Tuning an antibody against a Nocardia carrier domain

The target is a carrier domain-containing protein from Nocardia terpenica, possibly just one domain of it. The binder is an antibody Fv.

Target sequence: MFDIVADKTGYPTDMLEPGMEMEADLGVDSIKRVEIMSAMRDRYPAVGEVPMEEIGEIRTLGEITDFLARYGGGAGTAGVDAAPKA

Starting antibody: VH: QVQLVQSGAEVKKPGSSVKVSCKASGGTLSDYLVSWVRQAPGQGLEWMGGIKHSLGIINYAQKFQGRVTITADESTSTAYMELSSLRSEDTAVYYCARRRSSGRFREEEDDEDGEIWGQGTTVTVSS VL: QSALTQPASVSASPGQSITISCTGTSSDIGGTRDISWYQQHPGKAPKLLIFDASRRPSGVSHRFSGSKSGNTASLTISGLQAEDEADYYCASLTSNLREVFGTGTKVTVL

A model of the two together, with the target as the first chain:
């Protein structure tokens, strides 16, 4: 999960922490939020369609993880990178 | 360094169509949100729609749904906005804008990575 | 109204500060909505002054600042200069990449 955020924001993965706010700490605006969530859906296709109103409520990186656990087919992020997809 | 160059002014009759081009010179468009905004004489800015080509996202303002078509050509780095069934109320300056990508953790970006607006295209609809 | 509401005009003398309000619904301005502010001089394309409610692009004077609270965003111009006489627009970019502009504010420097 944080590797996608690192790729889309330019932050090194080791600088990213669950308590960081996407907007205030990482400068993630509406456009970048769509890019990140698009990449998440490509990586975790079991998530399905994501309500745009709920995307707007996600404030922190840890909340992305919680969001994926609710909509993803896996128990949280277990096995998320076991078989990388393009 | 990156500029958006729009097609030239047009004079159109009611009922016809206009297609305005927006070419990125020194850069690309497909990975960016490109917005189309118009401004009638003495009026405010009005969003018409936008395209983020790399993600297959195209949006139109409800007011223009059914009359506007927004497309992009990656090979020429050009976006297009076509407005059909023109009326006198469509007389305006039409702008394209490439929104900033926010792709880096920097507060400073050069002008190439910032938000860039085209020079505007005047469309006059008269009989 | 679907447009964001701004005062039609604001006037002040050089050196003073002004604040321009931009009011909409919670879906337009509340939460994490991306709010931008634009300056437009006559005959020119708009210029981005503020994005994401409070951030300045490189090259924009620190005299421009933005904030939002509830359903209202605000642009403040401190140390008003003659060159600040222009039209100012707020805009909201939603999480599904739809946009709405404010009604616009003409700033006059007395």

The site centres on loop residue D29 and the helix running from S30 to S38, flanked by T9, Y11 and M52. Antibody residues are marked heavy or light and numbered sequentially along each chain; unmarked residues are the target's. Every structure and outcome here is computed, with no experimental check. Each design is compared with the parent sequence, the best so far, and only an improvement is carried forward.

What do heavy S102A and G103F do together in CDR-H3? The serine hydrogen-bonds to D29, while the glycine grazes K8 and K32.

Result: Predicted binding is about unchanged. The design has no reliable placement on the target, so contacts cannot explain the tie.

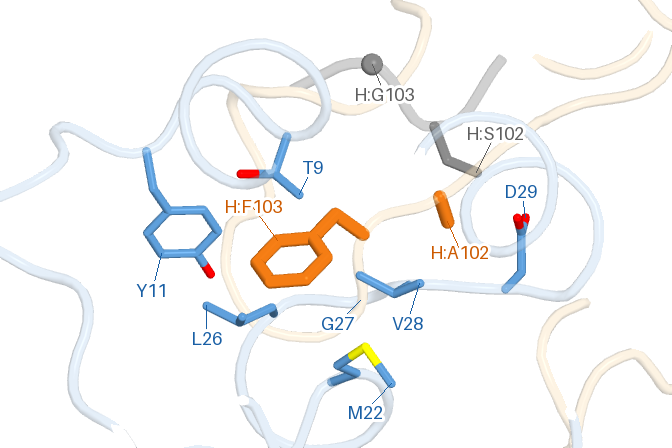
Heavy S102A and G103F overlaid on the earlier pose near T9, Y11 and D29, with old side chains gray, new ones orange and target residues blue. Throughout, dashed lines are the polar contacts of just the one model drawn; the text goes by what most predictions agree on, which may be fewer bonds.

Does light R33K matter, when this CDR-L1 arginine has no steady contact with the target?

Result: The design is a better predicted binder and becomes the parent sequence. The lysine lies against E23 and D29 and hydrogen-bonds to the G27 backbone. Heavy S102 and R104 also gain bonds to the target backbone, though light N96 leaves M52. The shorter cation probably fits this acidic patch more easily.

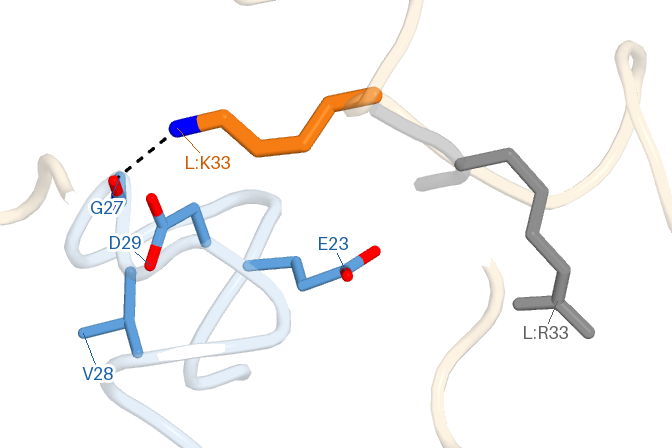
Light R33K near E23, G27 and D29, with the old binder overlaid on the new pose.

What about heavy R104G, heavy F105N and light D34E? The arginine bonds to the K8 backbone, the phenylalanine covers G10, Y11, P12 and M15, and the aspartate bonds to S30.

Result: This is a poorer predicted binder, with an uncertain pose. Removing two large side chains may loosen the hold around T9, but no substitution can be blamed separately.

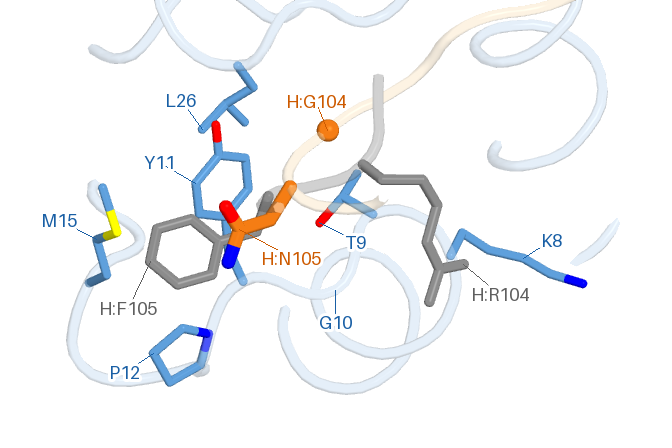
Heavy R104G and F105N near K8, T9, Y11 and P12.

How does heavy S102W fare? The serine now holds D29 through both its backbone and its side chain.

Result: It makes a poorer predicted binder. Tryptophan rests on D29 and keeps a backbone bond, but the hydroxyl bond disappears and light K33 loses its contacts. In this parent sequence, the ring may disturb the arrangement around D29.

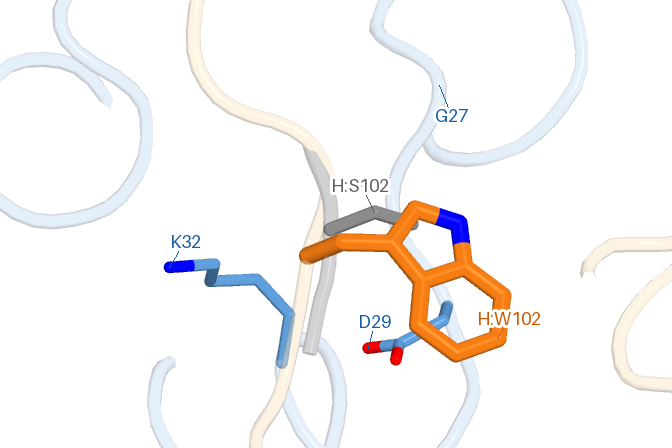
Heavy S102W beside G27, D29 and K32.

Suppose we combine heavy S102E and R104H, replacing the serine on D29 and the arginine on K8 and T9?

Result: We get a far poorer predicted binder that the modelling cannot place reliably. Glutamate would plausibly repel D29, and histidine may fall short of K8.

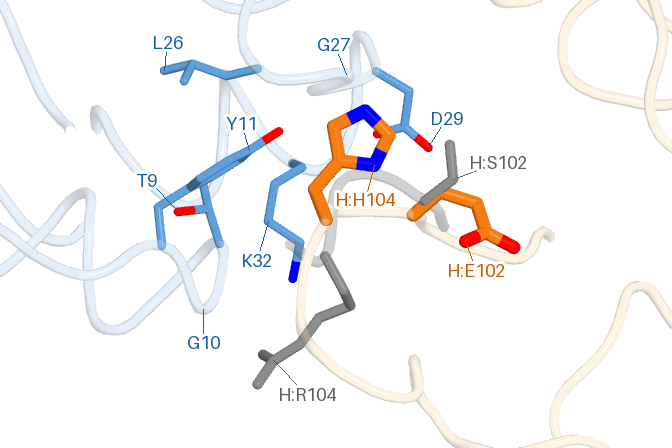
Heavy S102E and R104H near T9, D29 and K32.

What follows from heavy G103S? The glycine sits lightly among T9, Y11, L26 to V28 and K32.

Result: The design is a poorer predicted binder. Serine bonds to the T9 backbone, but neighbouring heavy R104 lets go of K8 and T9. The new bond seems to cost more than it brings.

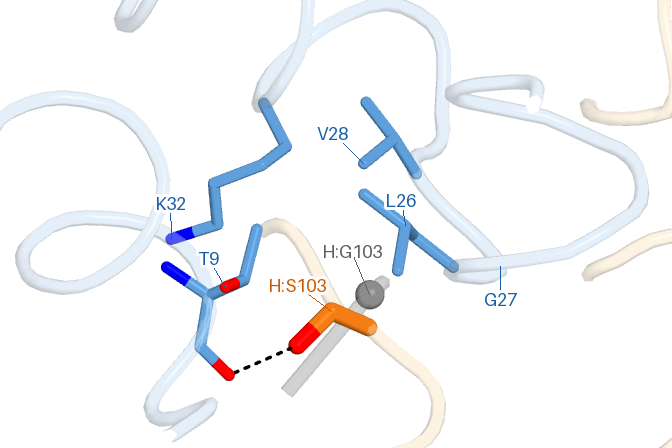
Heavy G103S among T9, L26, V28 and K32.

And heavy G103S with light T32G and I35V? Besides that same glycine, these replace a threonine brushing E23 and S30 and an isoleucine with no steady contact.

Result: Again, a poorer predicted binder. The new residues make little contact, light K33 loses its hold, and light D52 approaches the like-charged E23. CDR-L1 may have shifted unfavourably.

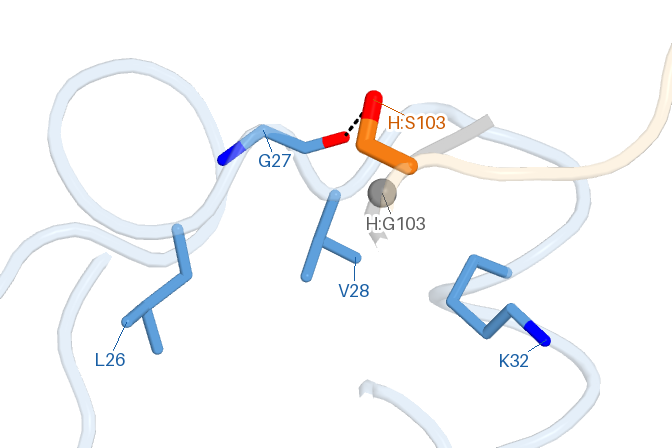
Heavy G103S near L26, G27, V28 and K32.

What happens with heavy S102Y and light L97Y? The serine binds D29, and the CDR-L3 leucine sits against S30, I31 and V34.

Result: The pair gives a far poorer predicted binder, without a dependable pose. Two added rings may crowd the start of the helix, though their separate effects are unknown.

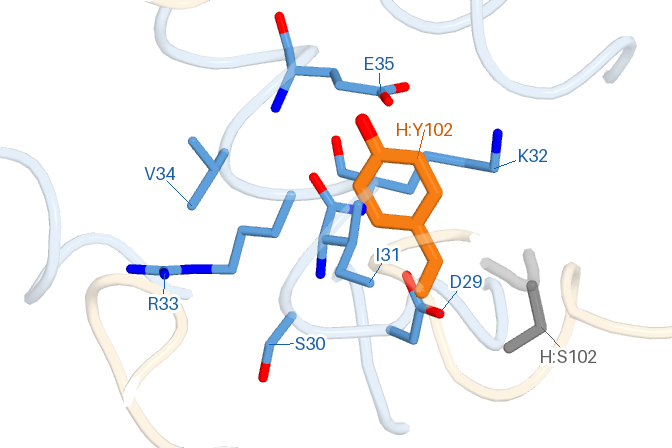
Heavy S102Y overlaid on the earlier pose, near D29, S30 and I31.

How about heavy L33F and L55T? The first leucine touches I31, the second E35 and S38.

Result: The design is neither a better nor a poorer predicted binder. Phenylalanine keeps I31 and threonine keeps S38. Heavy K52 gives up its E35 salt bridge for contact with I31, and heavy I57 reaches M52, so gains and losses may cancel.

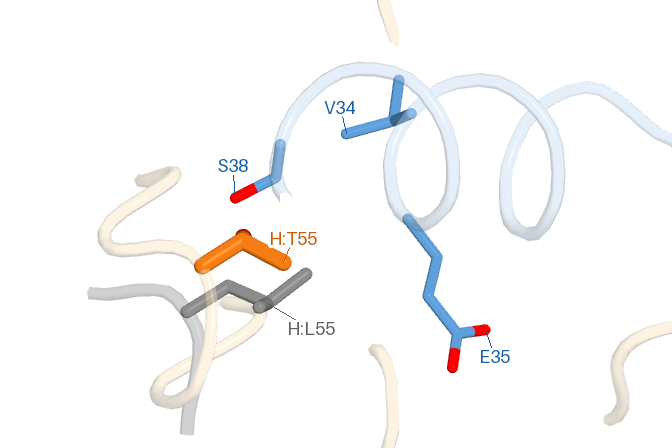
Heavy L55T beside V34, E35 and S38.

What does heavy R104T do alone? The arginine bonds to the K8 backbone and leans on T9, close to the like-charged K32.

Result: It yields a poorer predicted binder whose position is uncertain. As with glycine and histidine here, the likely loss is arginine's long reach, which seems to outweigh any repulsion from K32.

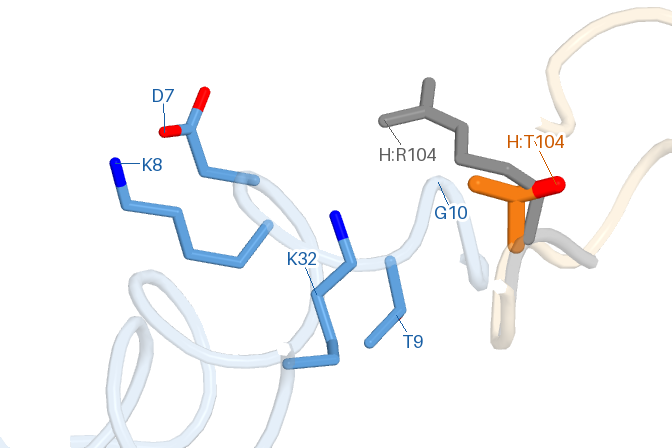
Heavy R104T near K8, T9 and K32.

Next, what of heavy G103T, light G30F and light D34E? The heavy glycine skims T9, the light glycine has no steady contact, and the aspartate bonds to the side chain and backbone of S30.

Result: A poorer predicted binder emerges. Threonine meets T9, phenylalanine finds no partner, and glutamate keeps only the backbone bond to S30 while remaining near D29. Heavy S102 and R104 lose hydrogen bonds too, suggesting a displaced CDR-H3.

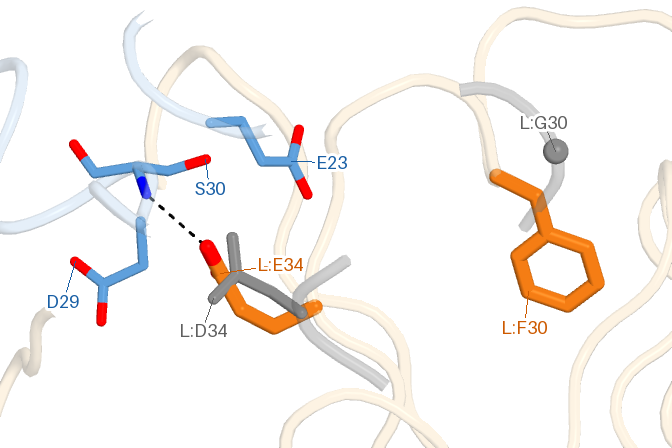
Light G30F and D34E near E23, D29 and S30.

Where do heavy S101Y, heavy S102H and light L97I lead? The serines contact I31 and D29 respectively, and the leucine covers S30, I31 and V34.

Result: They lead to a far poorer predicted binder with no trustworthy pose. Adjacent rings may be too bulky here, but the isoleucine could contribute as well.

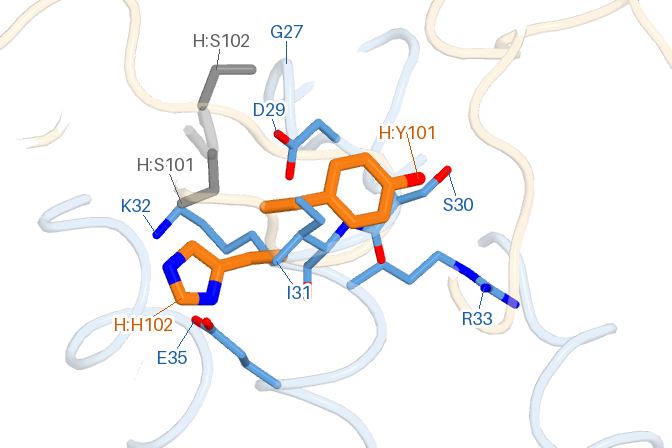
Heavy S101Y and S102H overlaid on the earlier pose, near D29, I31 and K32.

What about light S95R, at a serine that only grazes S30, R33, V34 and G56?

Result: This better predicted binder takes over as the parent sequence. Arginine forms a salt bridge with E23, lies along R33 and bonds to the backbones of G56 and I58. These partners apparently outweigh the positive charges of nearby R33 and R59.

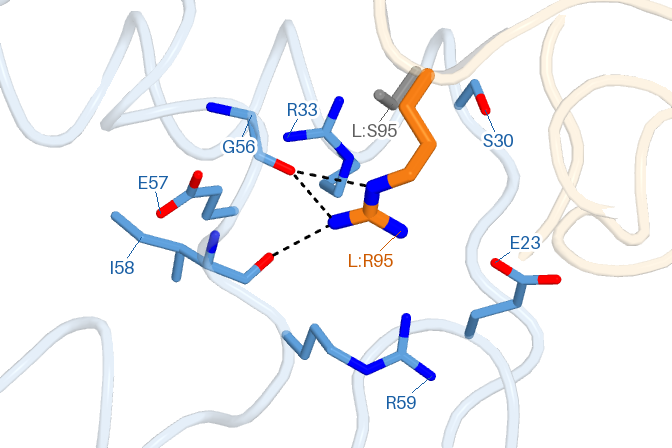
Light S95R among E23, R33, G56, I58 and R59.

Now, heavy G114Y with light N96T? The glycine has no steady contact, and the asparagine brushes R33, M52 and G56.

Result: The design is a better predicted binder, and both substitutions carry forward. Threonine settles against M52, perhaps helped by its methyl group, while tyrosine only skims D29. Heavy S101 gains a bond to E35, and heavy L55 reaches V34. Credit belongs to the pair.

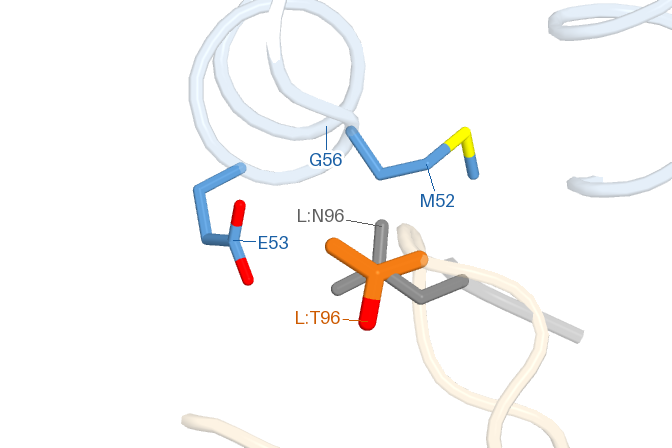
Light N96T beside M52, E53 and G56.

What comes of heavy L55Y, heavy S101A and light D34S? The leucine touches V34, E35 and S38, the serine bonds to E35, and the aspartate bonds to S30.

Result: Out comes a far poorer predicted binder, with its placement unresolved. Alanine cannot make the side-chain bond to E35, and the other substitutions may compound that loss.

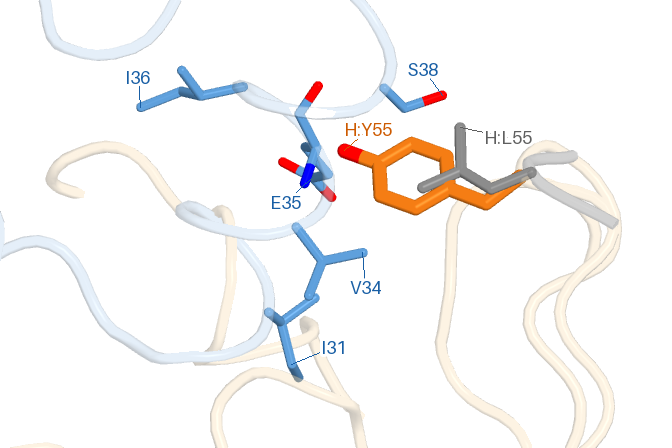
Heavy L55Y overlaid on the earlier pose, near V34, E35 and S38.

How does heavy G103T behave alone, where glycine lightly touches T9, L26 to V28 and K32?

Result: It is a poorer predicted binder. Threonine contacts T9, V28 and K32 and bonds to the T9 backbone, but heavy F105 loses its own bond there. Like serine, it seems to gain contact at a neighbour's expense.

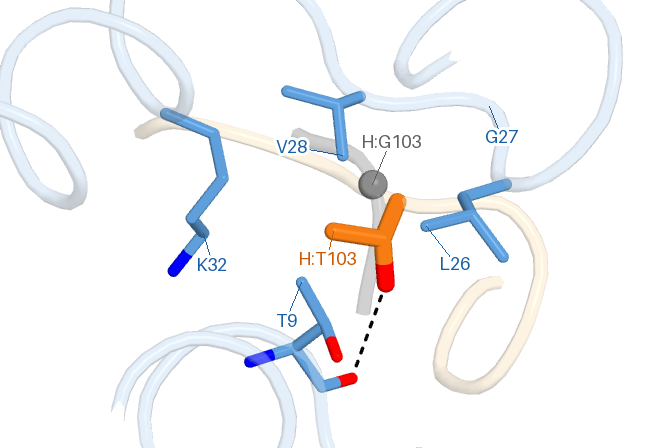
Heavy G103T among T9, V28 and K32.

What if heavy K52Y, heavy S102W and light T32N come together? The lysine touches I31 and forms a salt bridge with E35, the serine binds D29, and the threonine now bonds to S30.

Result: The combination is a better predicted binder and the new parent sequence. Tyrosine lies against I31 and hydrogen-bonds to E35, tryptophan rests on D29 with the backbone bonds intact, and asparagine scarcely reaches S30. Since heavy S102W alone hurt earlier, its effect probably depends on the surrounding substitutions.

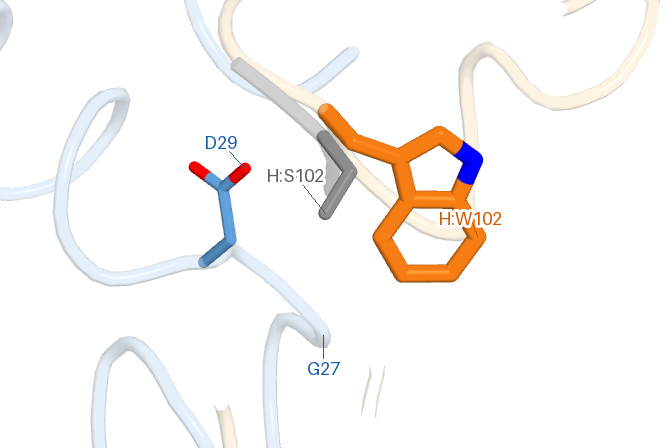
Heavy S102W beside G27 and D29.

What do heavy L33E, L55I and S101N bring? The leucines touch I31 and the E35 and S38 pair respectively, and the serine bonds to K32 and E35.

Result: They produce a far poorer predicted binder. Glutamate puts a charge against hydrophobic I31, a likely penalty. Isoleucine shifts toward V34, asparagine bonds to E35 but not K32, and heavy Y52 loses E35.

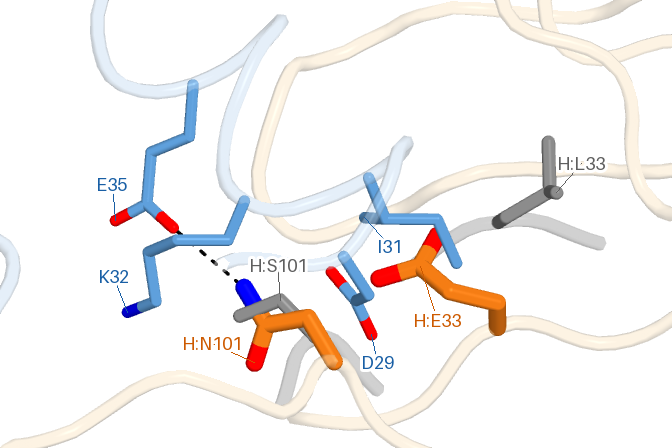
Heavy L33E and S101N near I31, K32 and E35.

The best design overall carries heavy K52Y, S102W and G114Y with light T32N, R33K, S95R and N96T. It is a far better predicted binder than the start, with a confidently modelled interface.

Final antibody: VH: QVQLVQSGAEVKKPGSSVKVSCKASGGTLSDYLVSWVRQAPGQGLEWMGGIYHSLGIINYAQKFQGRVTITADESTSTAYMELSSLRSEDTAVYYCARRRSWGRFREEEDDEDYEIWGQGTTVTVSS VL: QSALTQPASVSASPGQSITISCTGTSSDIGGNKDISWYQQHPGKAPKLLIFDASRRPSGVSHRFSGSKSGNTASLTISGLQAEDEADYYCASLTRTLREVFGTGTKVTVL

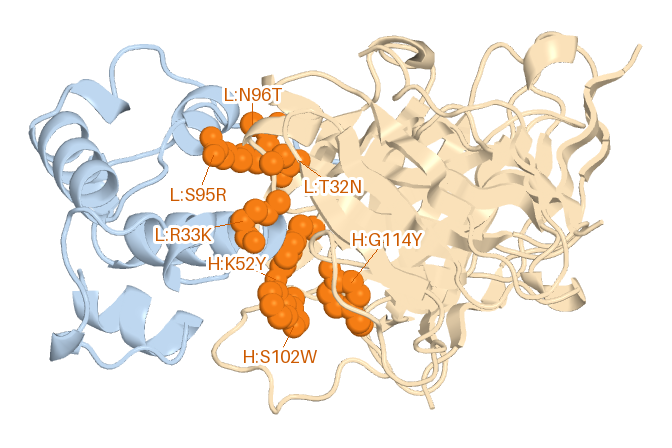
The final complex, with the target pale blue, the binder pale orange and side chains that differ from the start as orange spheres.

So what does this target want? The predictions favor hydrophobic or aromatic cover for I31 and V34, supplied by heavy L33 and Y52 and light L93 and L97. They favor hydrogen-bond donors for E35, at heavy Y52 and S101, and positive side chains near E23, at light K33 and R95. D29 takes a salt bridge from heavy R99 and backbone bonds from heavy position 102, while light D34 holds S30. At the edges, heavy F105 covers Y11, heavy L55 meets S38 and light T96 meets M52.

The predictions argue against shortening heavy R104 or putting serine or threonine at heavy G103. Less firmly, since these came in combinations, they disfavor new acidic side chains against D29 or I31, altering light D34 or L97, and replacing the small serine at heavy 101. A ring at heavy 102 needs judging afresh in each parent sequence.